Designing a nanobody against a Rieske domain-containing protein from Crocinitomicaceae

The target, a Rieske domain-containing protein: MFSDKTKKYRLADSREAFLHDFPATNELAKNFPFGEVLFVKKEKEIYAFINKCPHQGQKMQGCTIENERVMCPVHNYKFSTETGRGHGLYLDFYPLEENEDGFFLCRTYFSWFGE

The starting nanobody, numbered sequentially along its chain: QVQLVESGGGLVQAGDSLRLSCAASGRTSNIKAIAWFRQAPGKEREFVAAINWITGSTYYADSVRGRFTISKDNAKNTVNLRMNSLKSEDTAIYYCAAYVRYSFVPKDDAEAYKYWGQGTQVTVSS

Computed backbone of the complex, before any changes:
Amino acid sequence: MFSDKTKKYRLADSREAFLHDFPATNELAKNFPFGEVLFVKKEKEIYAFINKCPHQGQKMQGCTIENERVMCPVHNYKFSTETGRGHGLYLDFYPLEENEDGFFLCRTYFSWFGE
Amino acid sequence: QVQLVESGGGLVQAGDSLRLSCAASGRTSNIKAIAWFRQAPGKEREFVAAINWITGSTYYADSVRGRFTISKDNAKNTVNLRMNSLKSEDTAIYYCAAYVRYSFVPKDDAEAYKYWGQGTQVTVSS
Repeated sequence: MFSDKTKKYRLADSREAFLHDFPATNELAKNFPFGEVLFVKKEKEIYAFINKCPHQGQKMQGCTIENERVMCPVHNYKFSTETGRGHGLYLDFYPLEENEDGFFLCRTYFSWFGE
Repeated sequence: QVQLVESGGGLVQAGDSLRLSCAASGRTSNIKAIAWFRQAPGKEREFVAAINWITGSTYYADSVRGRFTISKDNAKNTVNLRMNSLKSEDTAIYYCAAYVRYSFVPKDDAEAYKYWGQGTQVTVSS
């Protein structure tokens, strides 16, 4: 039997507090137990994905987000902002959530019963 | 490739309750949030309520807070909007919309939602 689990990682007291500390480059990297995550601000949107291109493991700083795709800056591999898929590969995206308790990164992972 | 179909609209009296449903089909695994918007004649489309598809967190416009409740039926891929204490100013076409990107954006931004239903008319007479 299978179950999905969602773990929340606190980023800030609010979305506004998180954005206030964003650098002028609109990119912010943070470390988590599961890896380094790159946060990218574009207009009203904030994206969060693993800071490791699945092609050859390059950092994603300097990426372009256009036409519902994130493009790796090194070899121009493109990954869907809806599914994470592209070129037979997968870029791990992380949903973000704001509630009364704060602003969070959400990670859904798969586990077996008896884990 | 997400389809949304609203139902449950109709004509009611002020003070009545009404329940709208939004049925999602197609690639529903891509849905990150569902929202209700409404539009009265001659007015801009306005945010009503939203629910995070994964966590179940809910958000409401100030004009409906305490009167409307949004909920998700996981077994049916359906989002419901229970509308209590209806007022004439609630008269509008109600649309459900799906947010499908991994990005975070304010839930009341209609331009962020990629898929829209055809709408259901709610009319509240005094």

All structures and outcomes here were predicted by computation, and none was tested experimentally.

1. S103W, in the nanobody's CDR3, was computed to be strongly unfavorable compared with the start. Ser103 had hydrogen-bonded to target Glu45 and rested against both Glu45 and Tyr47. With tryptophan the complex could not be modelled reliably, perhaps because the large ring lacked room.

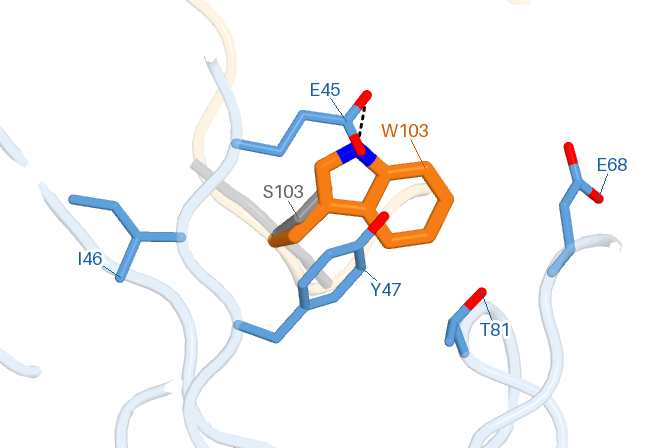
S103W is shown near target Glu45, Ile46 and Tyr47, with the old side chain gray, the new one orange and target residues blue. Only one of the repeated predictions is pictured each time, with dashes for its possible hydrogen bonds; the text counts only contacts that most of the models share.

2. S103L was also computed to be highly unfavorable. Leucine could not reproduce serine's hydrogen bond to target Glu45, and although it added less bulk than tryptophan, the nanobody's placement was again uncertain.

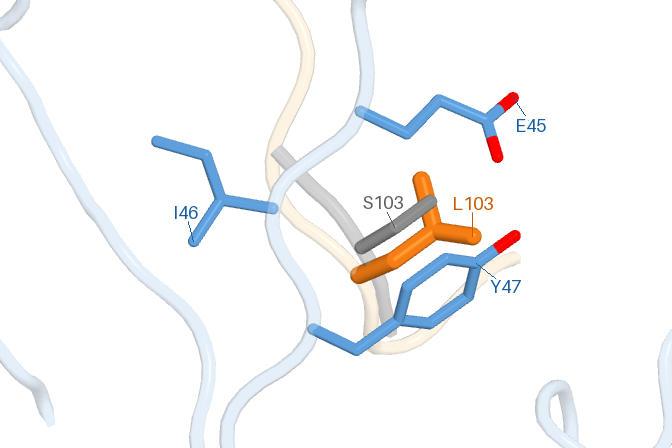
S103L is shown beside target Glu45, Ile46 and Tyr47.

3. For S103T, the computed effect was again strongly unfavorable. Threonine kept a hydroxyl and added only a methyl group, yet no dependable complex emerged. This suggested a tight fit against the target strand carrying Glu45 and Tyr47.

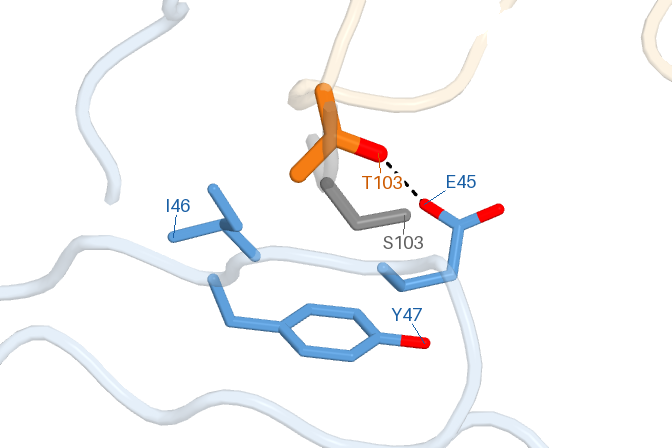
S103T appears with target Glu45, Ile46 and Tyr47.

4. D109R, in CDR3, was computed to be very unfavorable. Asp109 had formed a salt bridge with target Lys44. Reversing the charge probably turned attraction into repulsion, and the binding geometry became unclear.

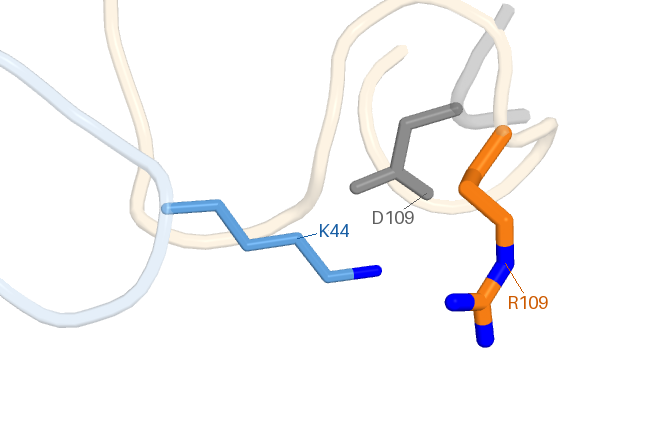
D109R is laid onto the earlier pose beside target Lys44.

5. S103G was computed to be favorable and became the best design so far. Glycine gave up serine's hydrogen bond and only grazed target Ile46 and Tyr47, while nanobody Tyr99 gained a hydrogen bond to target Glu45. Small size or backbone freedom apparently mattered more here than the hydroxyl.

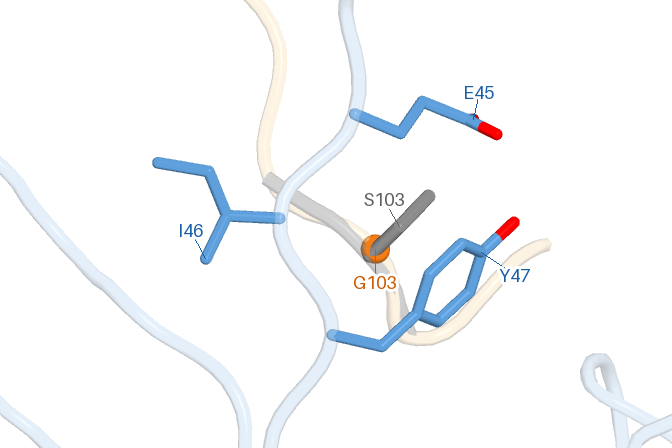
S103G is shown against target Glu45, Ile46 and Tyr47.

6. Added to that design, I54N+F104D was computed to be strongly unfavorable. Ile54 in CDR2 had touched target Pro95, while Phe104 in CDR3 had nestled among target Arg15, Leu96, Glu97, Glu98 and Phe103. No trustworthy arrangement remained. Placing aspartate near two glutamates was plausibly costly, but neither mutation was tested alone.

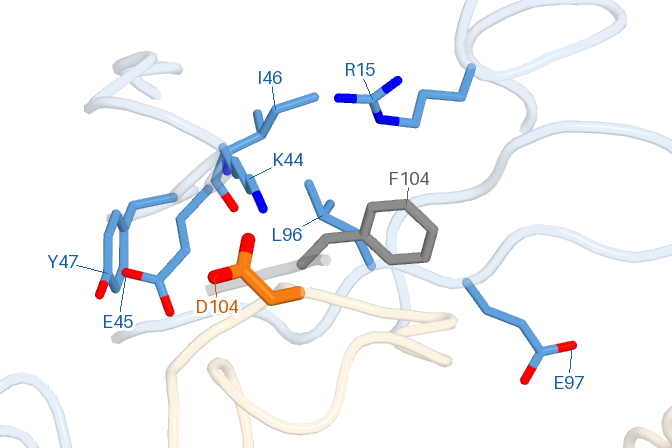
F104D is overlaid on the earlier pose near target Arg15, Ile46, Leu96 and Glu97.

7. The computed outcome of Y59D+Y102E was heavily unfavorable. Tyr59 in CDR2 had hydrogen-bonded to the backbone of target Glu98, and Tyr102 in CDR3 had lain against target Glu82, Thr83, Phe93 and Pro95. The nanobody could no longer be placed confidently, possibly because two rings had become acids beside an already acidic surface.

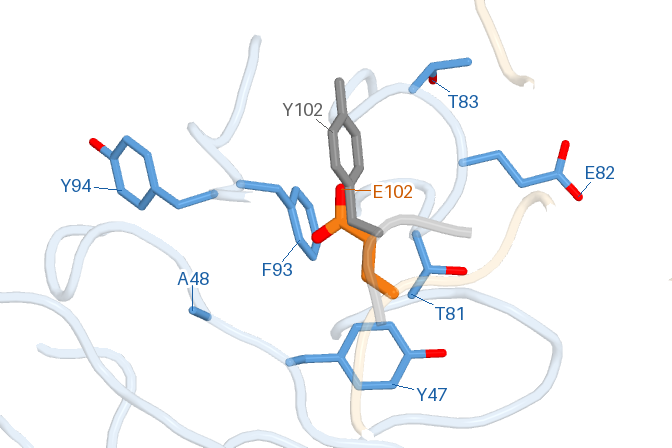
Y102E is superimposed on the earlier pose near target Thr81, Glu82, Thr83 and Phe93.

8. N52R, in CDR2, was computed to be very unfavorable. Asn52 had only brushed target Glu97. Arginine offered a complementary charge, but the complex became poorly defined, so its long side chain may not have fitted.

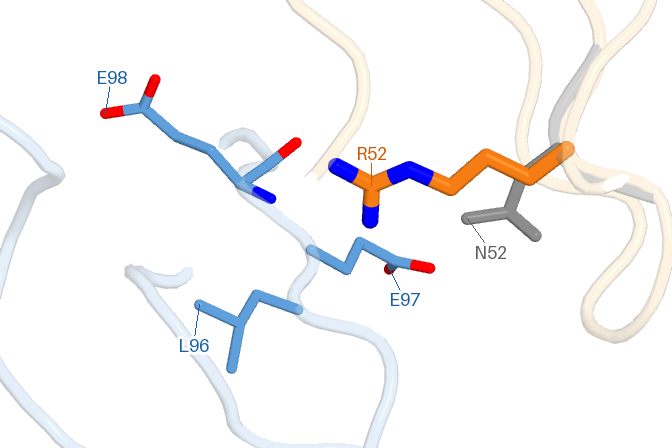
N52R is laid onto the earlier pose by target Leu96, Glu97 and Glu98.

9. With Y59W, the computed effect was unfavorable. Tryptophan lost tyrosine's hydrogen bond to the backbone of target Glu98 and made no lasting contact of its own. Nanobody Arg101 gained a hydrogen bond to target Tyr47, which apparently did not compensate.

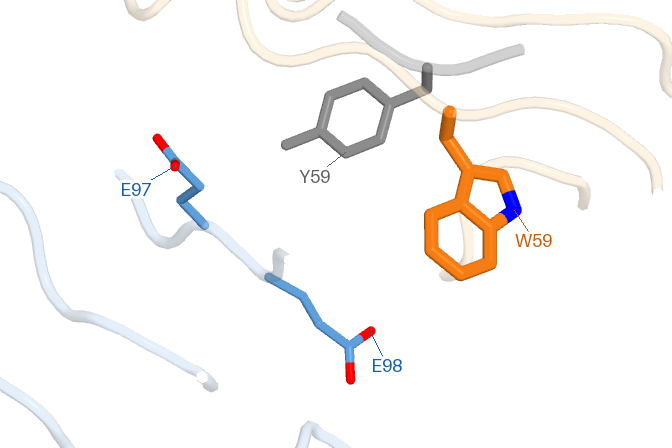
Y59W is shown near target Glu97 and Glu98.

10. Y99H, in CDR3, was computed to be favorable and joined S103G in the best design so far. Tyr99 had hydrogen-bonded to target Glu45, whereas histidine had no consistent partner on the target. The contacts did not explain the gain.

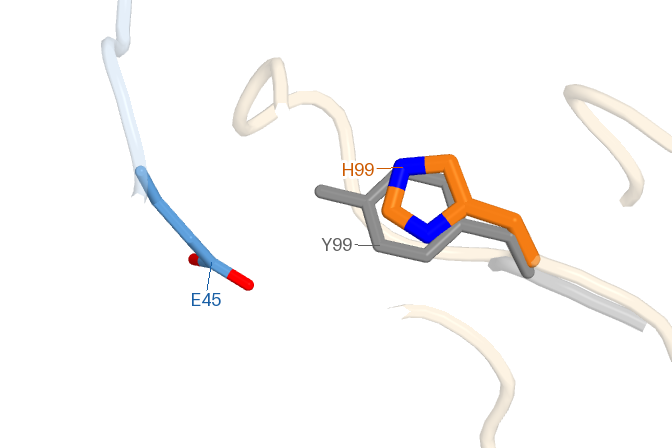
Y99H appears with target Glu45.

11. E111D, in CDR3, was computed to be about neutral and was not kept. The shorter acid preserved the salt bridge to target Lys44, suggesting that either length served. Nanobody Tyr59 gained a hydrogen bond to target Glu97 without evident benefit.

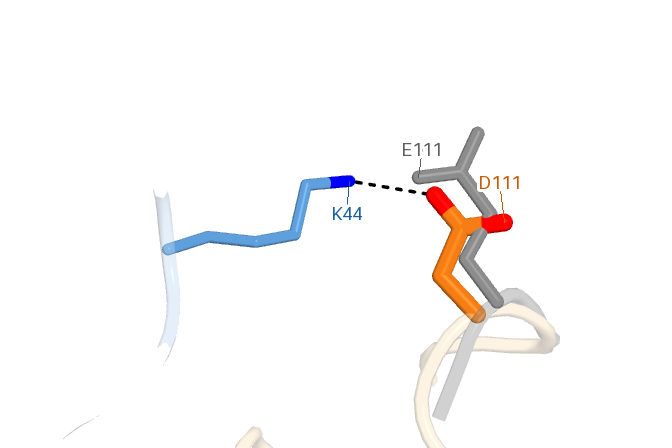
E111D is shown beside target Lys44.

12. For V100Y, in CDR3, the computed result was strongly unfavorable. Tyrosine leaned on target Glu82 as valine had. Elsewhere, nanobody Arg101 gained a salt bridge to target Glu68, while nanobody Asn52 lost a hydrogen bond it had by then formed with target Glu97. The larger ring may have shifted the loops.

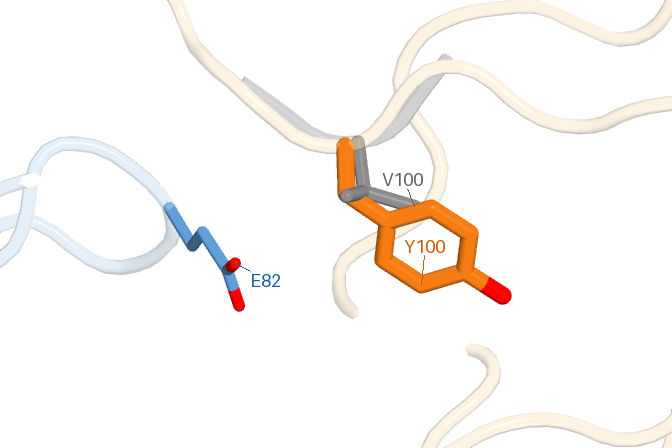
V100Y is shown next to target Glu82.

13. K32R, in CDR1, was computed to be unfavorable. Arginine retained the hydrogen bond to the backbone of target Glu82, but CDR2 lost two contacts, Asn52 with target Glu97 and Ile54 with target Pro95. The bulkier charged group perhaps nudged the neighboring loop away.

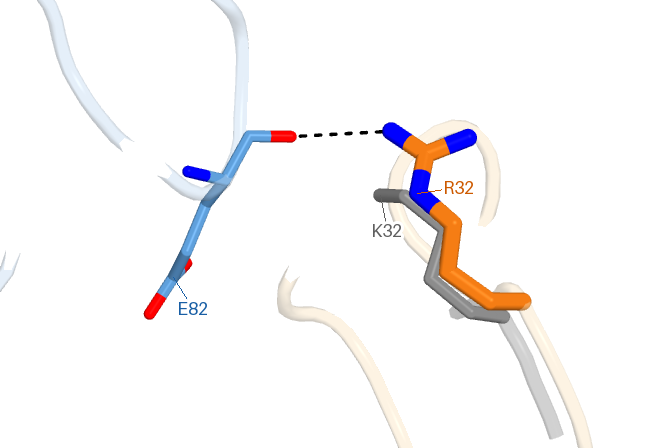
K32R appears beside target Glu82.

14. Together, K107L+E111D were computed to be favorable, and both CDR3 mutations were carried forward. Asp111 maintained the salt bridge to target Lys44, and neither lysine nor leucine at 107 engaged the target steadily. Since E111D alone had been neutral, the gain probably came from Leu107 or the pairing, for reasons the contacts did not reveal.

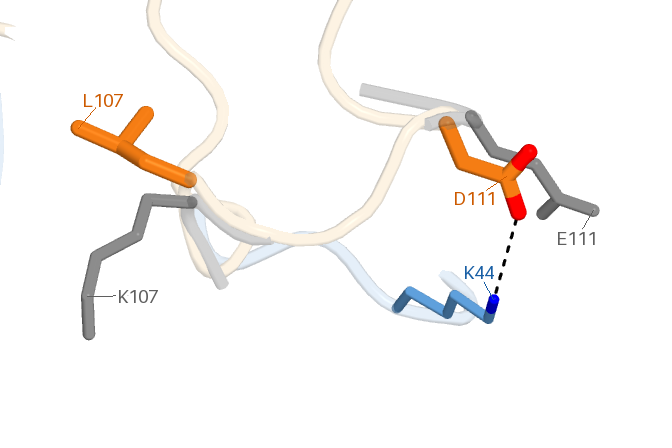
K107L+E111D is shown with target Lys44.

15. T55K+F104V was computed to be highly unfavorable. Thr55 in CDR2 had touched target Lys8 and hydrogen-bonded to target Glu97, while nanobody Phe104 had filled the site by target Leu96 and Phe103. No reliable complex was obtained. Repulsion between the lysines, loss of the ring, or both could have been responsible.

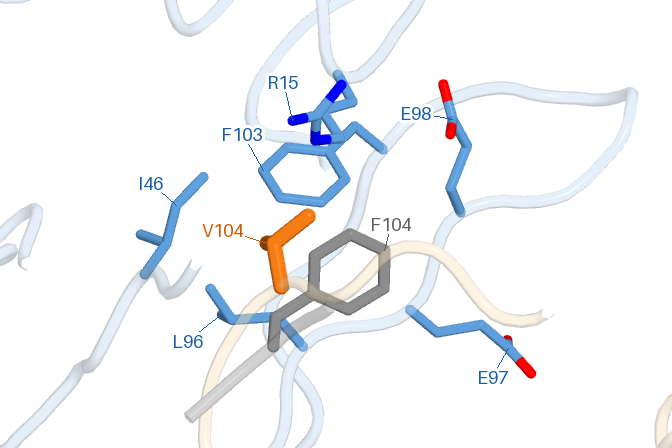
F104V is overlaid on the earlier pose among target Arg15, Ile46, Leu96 and Phe103.

16. Y102F left the computed outcome essentially unchanged and was not adopted. Phenylalanine kept the backbone hydrogen bond with target Thr81 and the packing against target Glu82, Thr83, Phe93 and Pro95. The hydroxyl therefore seemed dispensable.

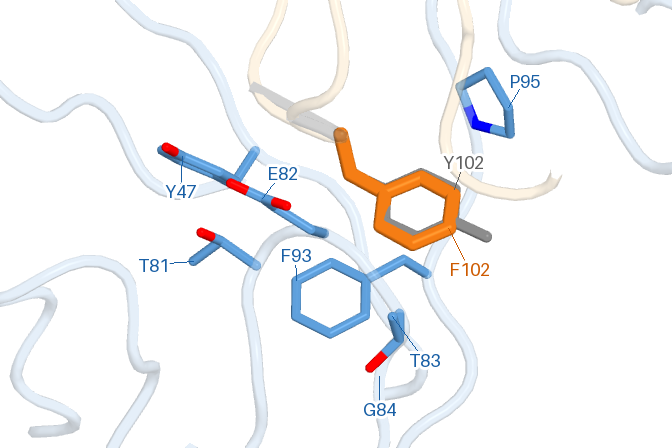
Y102F is shown among target Thr81, Glu82, Thr83, Phe93 and Pro95.

17. The CDR3 pair G103N+K114H was computed to be strongly unfavorable. Asn103 made serine-like contacts with target Glu45 and Tyr47, while His114 lost lysine's salt bridges to target Glu68 and Glu82. Packing also shifted, with nanobody Arg101 trading target Glu45 for Glu68 and nanobody Pro106 leaving target Arg15. Crowding and lost charge were both plausible causes and could not be separated.

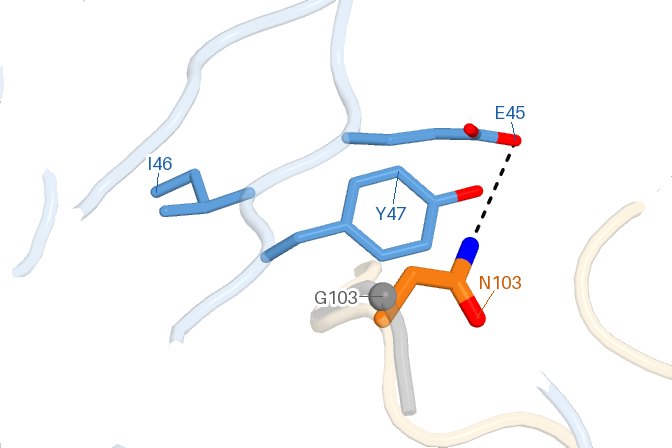
G103N appears against target Glu45, Ile46 and Tyr47.

18. R101Q, in CDR3, had a very unfavorable computed effect. Arg101 had lain along target Glu45 and formed a salt bridge with it. Neutral glutamine left the nanobody's position uncertain, suggesting that the charge pair helped anchor the loop.

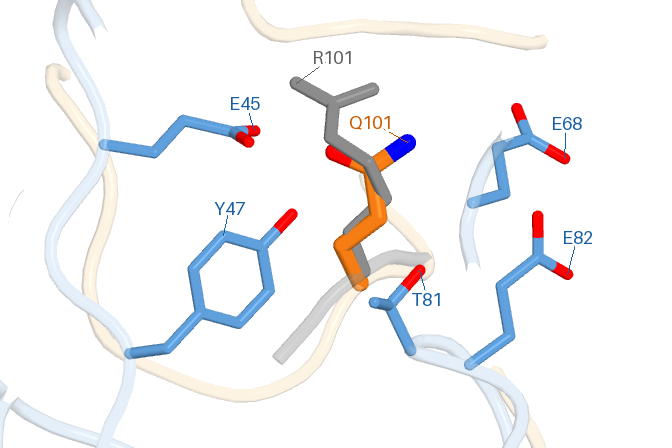
R101Q is laid onto the earlier pose near target Glu45, Tyr47 and Glu68.

The best design overall was design 14, carrying Y99H+S103G+K107L+E111D. It was computed to be far more favorable than the start, and its interface was predicted with confidence.

Its sequence: QVQLVESGGGLVQAGDSLRLSCAASGRTSNIKAIAWFRQAPGKEREFVAAINWITGSTYYADSVRGRFTISKDNAKNTVNLRMNSLKSEDTAIYYCAAHVRYGFVPLDDADAYKYWGQGTQVTVSS

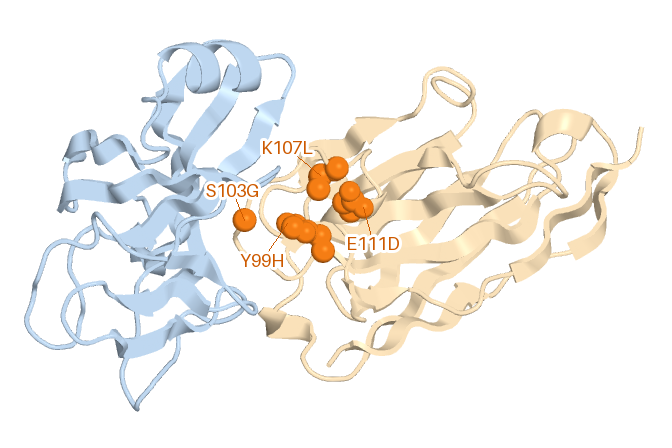
The final complex is shown with the target pale blue, the nanobody pale orange and the side chains that differ from the start as orange spheres.

Against this target, the predictions favored an interface led by CDR3. Aromatic rings at nanobody positions 102 and 104 provided broad packing, with tyrosine or phenylalanine serving at 102, and their backbones hydrogen-bonded to target Thr81 and Ile46, respectively. The rings were removed only in double mutations, so their importance remained an inference. Between them, glycine was preferred at 103. Complementary charges surrounded this core: Arg101 met target Glu45, Lys114 met target Glu68 and Glu82, and acids at 109 and 111 met target Lys44. CDR2 added small polar side chains at 52, 55 and 57 around target Glu97, along with Ile54 against target Pro95.

The predictions also favored nanobody Lys32, Tyr59 and Val100 over the larger replacements tried, and they favored His99 and, alongside Asp111, Leu107, although neither 99 nor 107 held a steady target contact. They disfavored added bulk at 103, arginine at 52, acids in place of the interface rings, and removing or reversing the charges that paired with the target.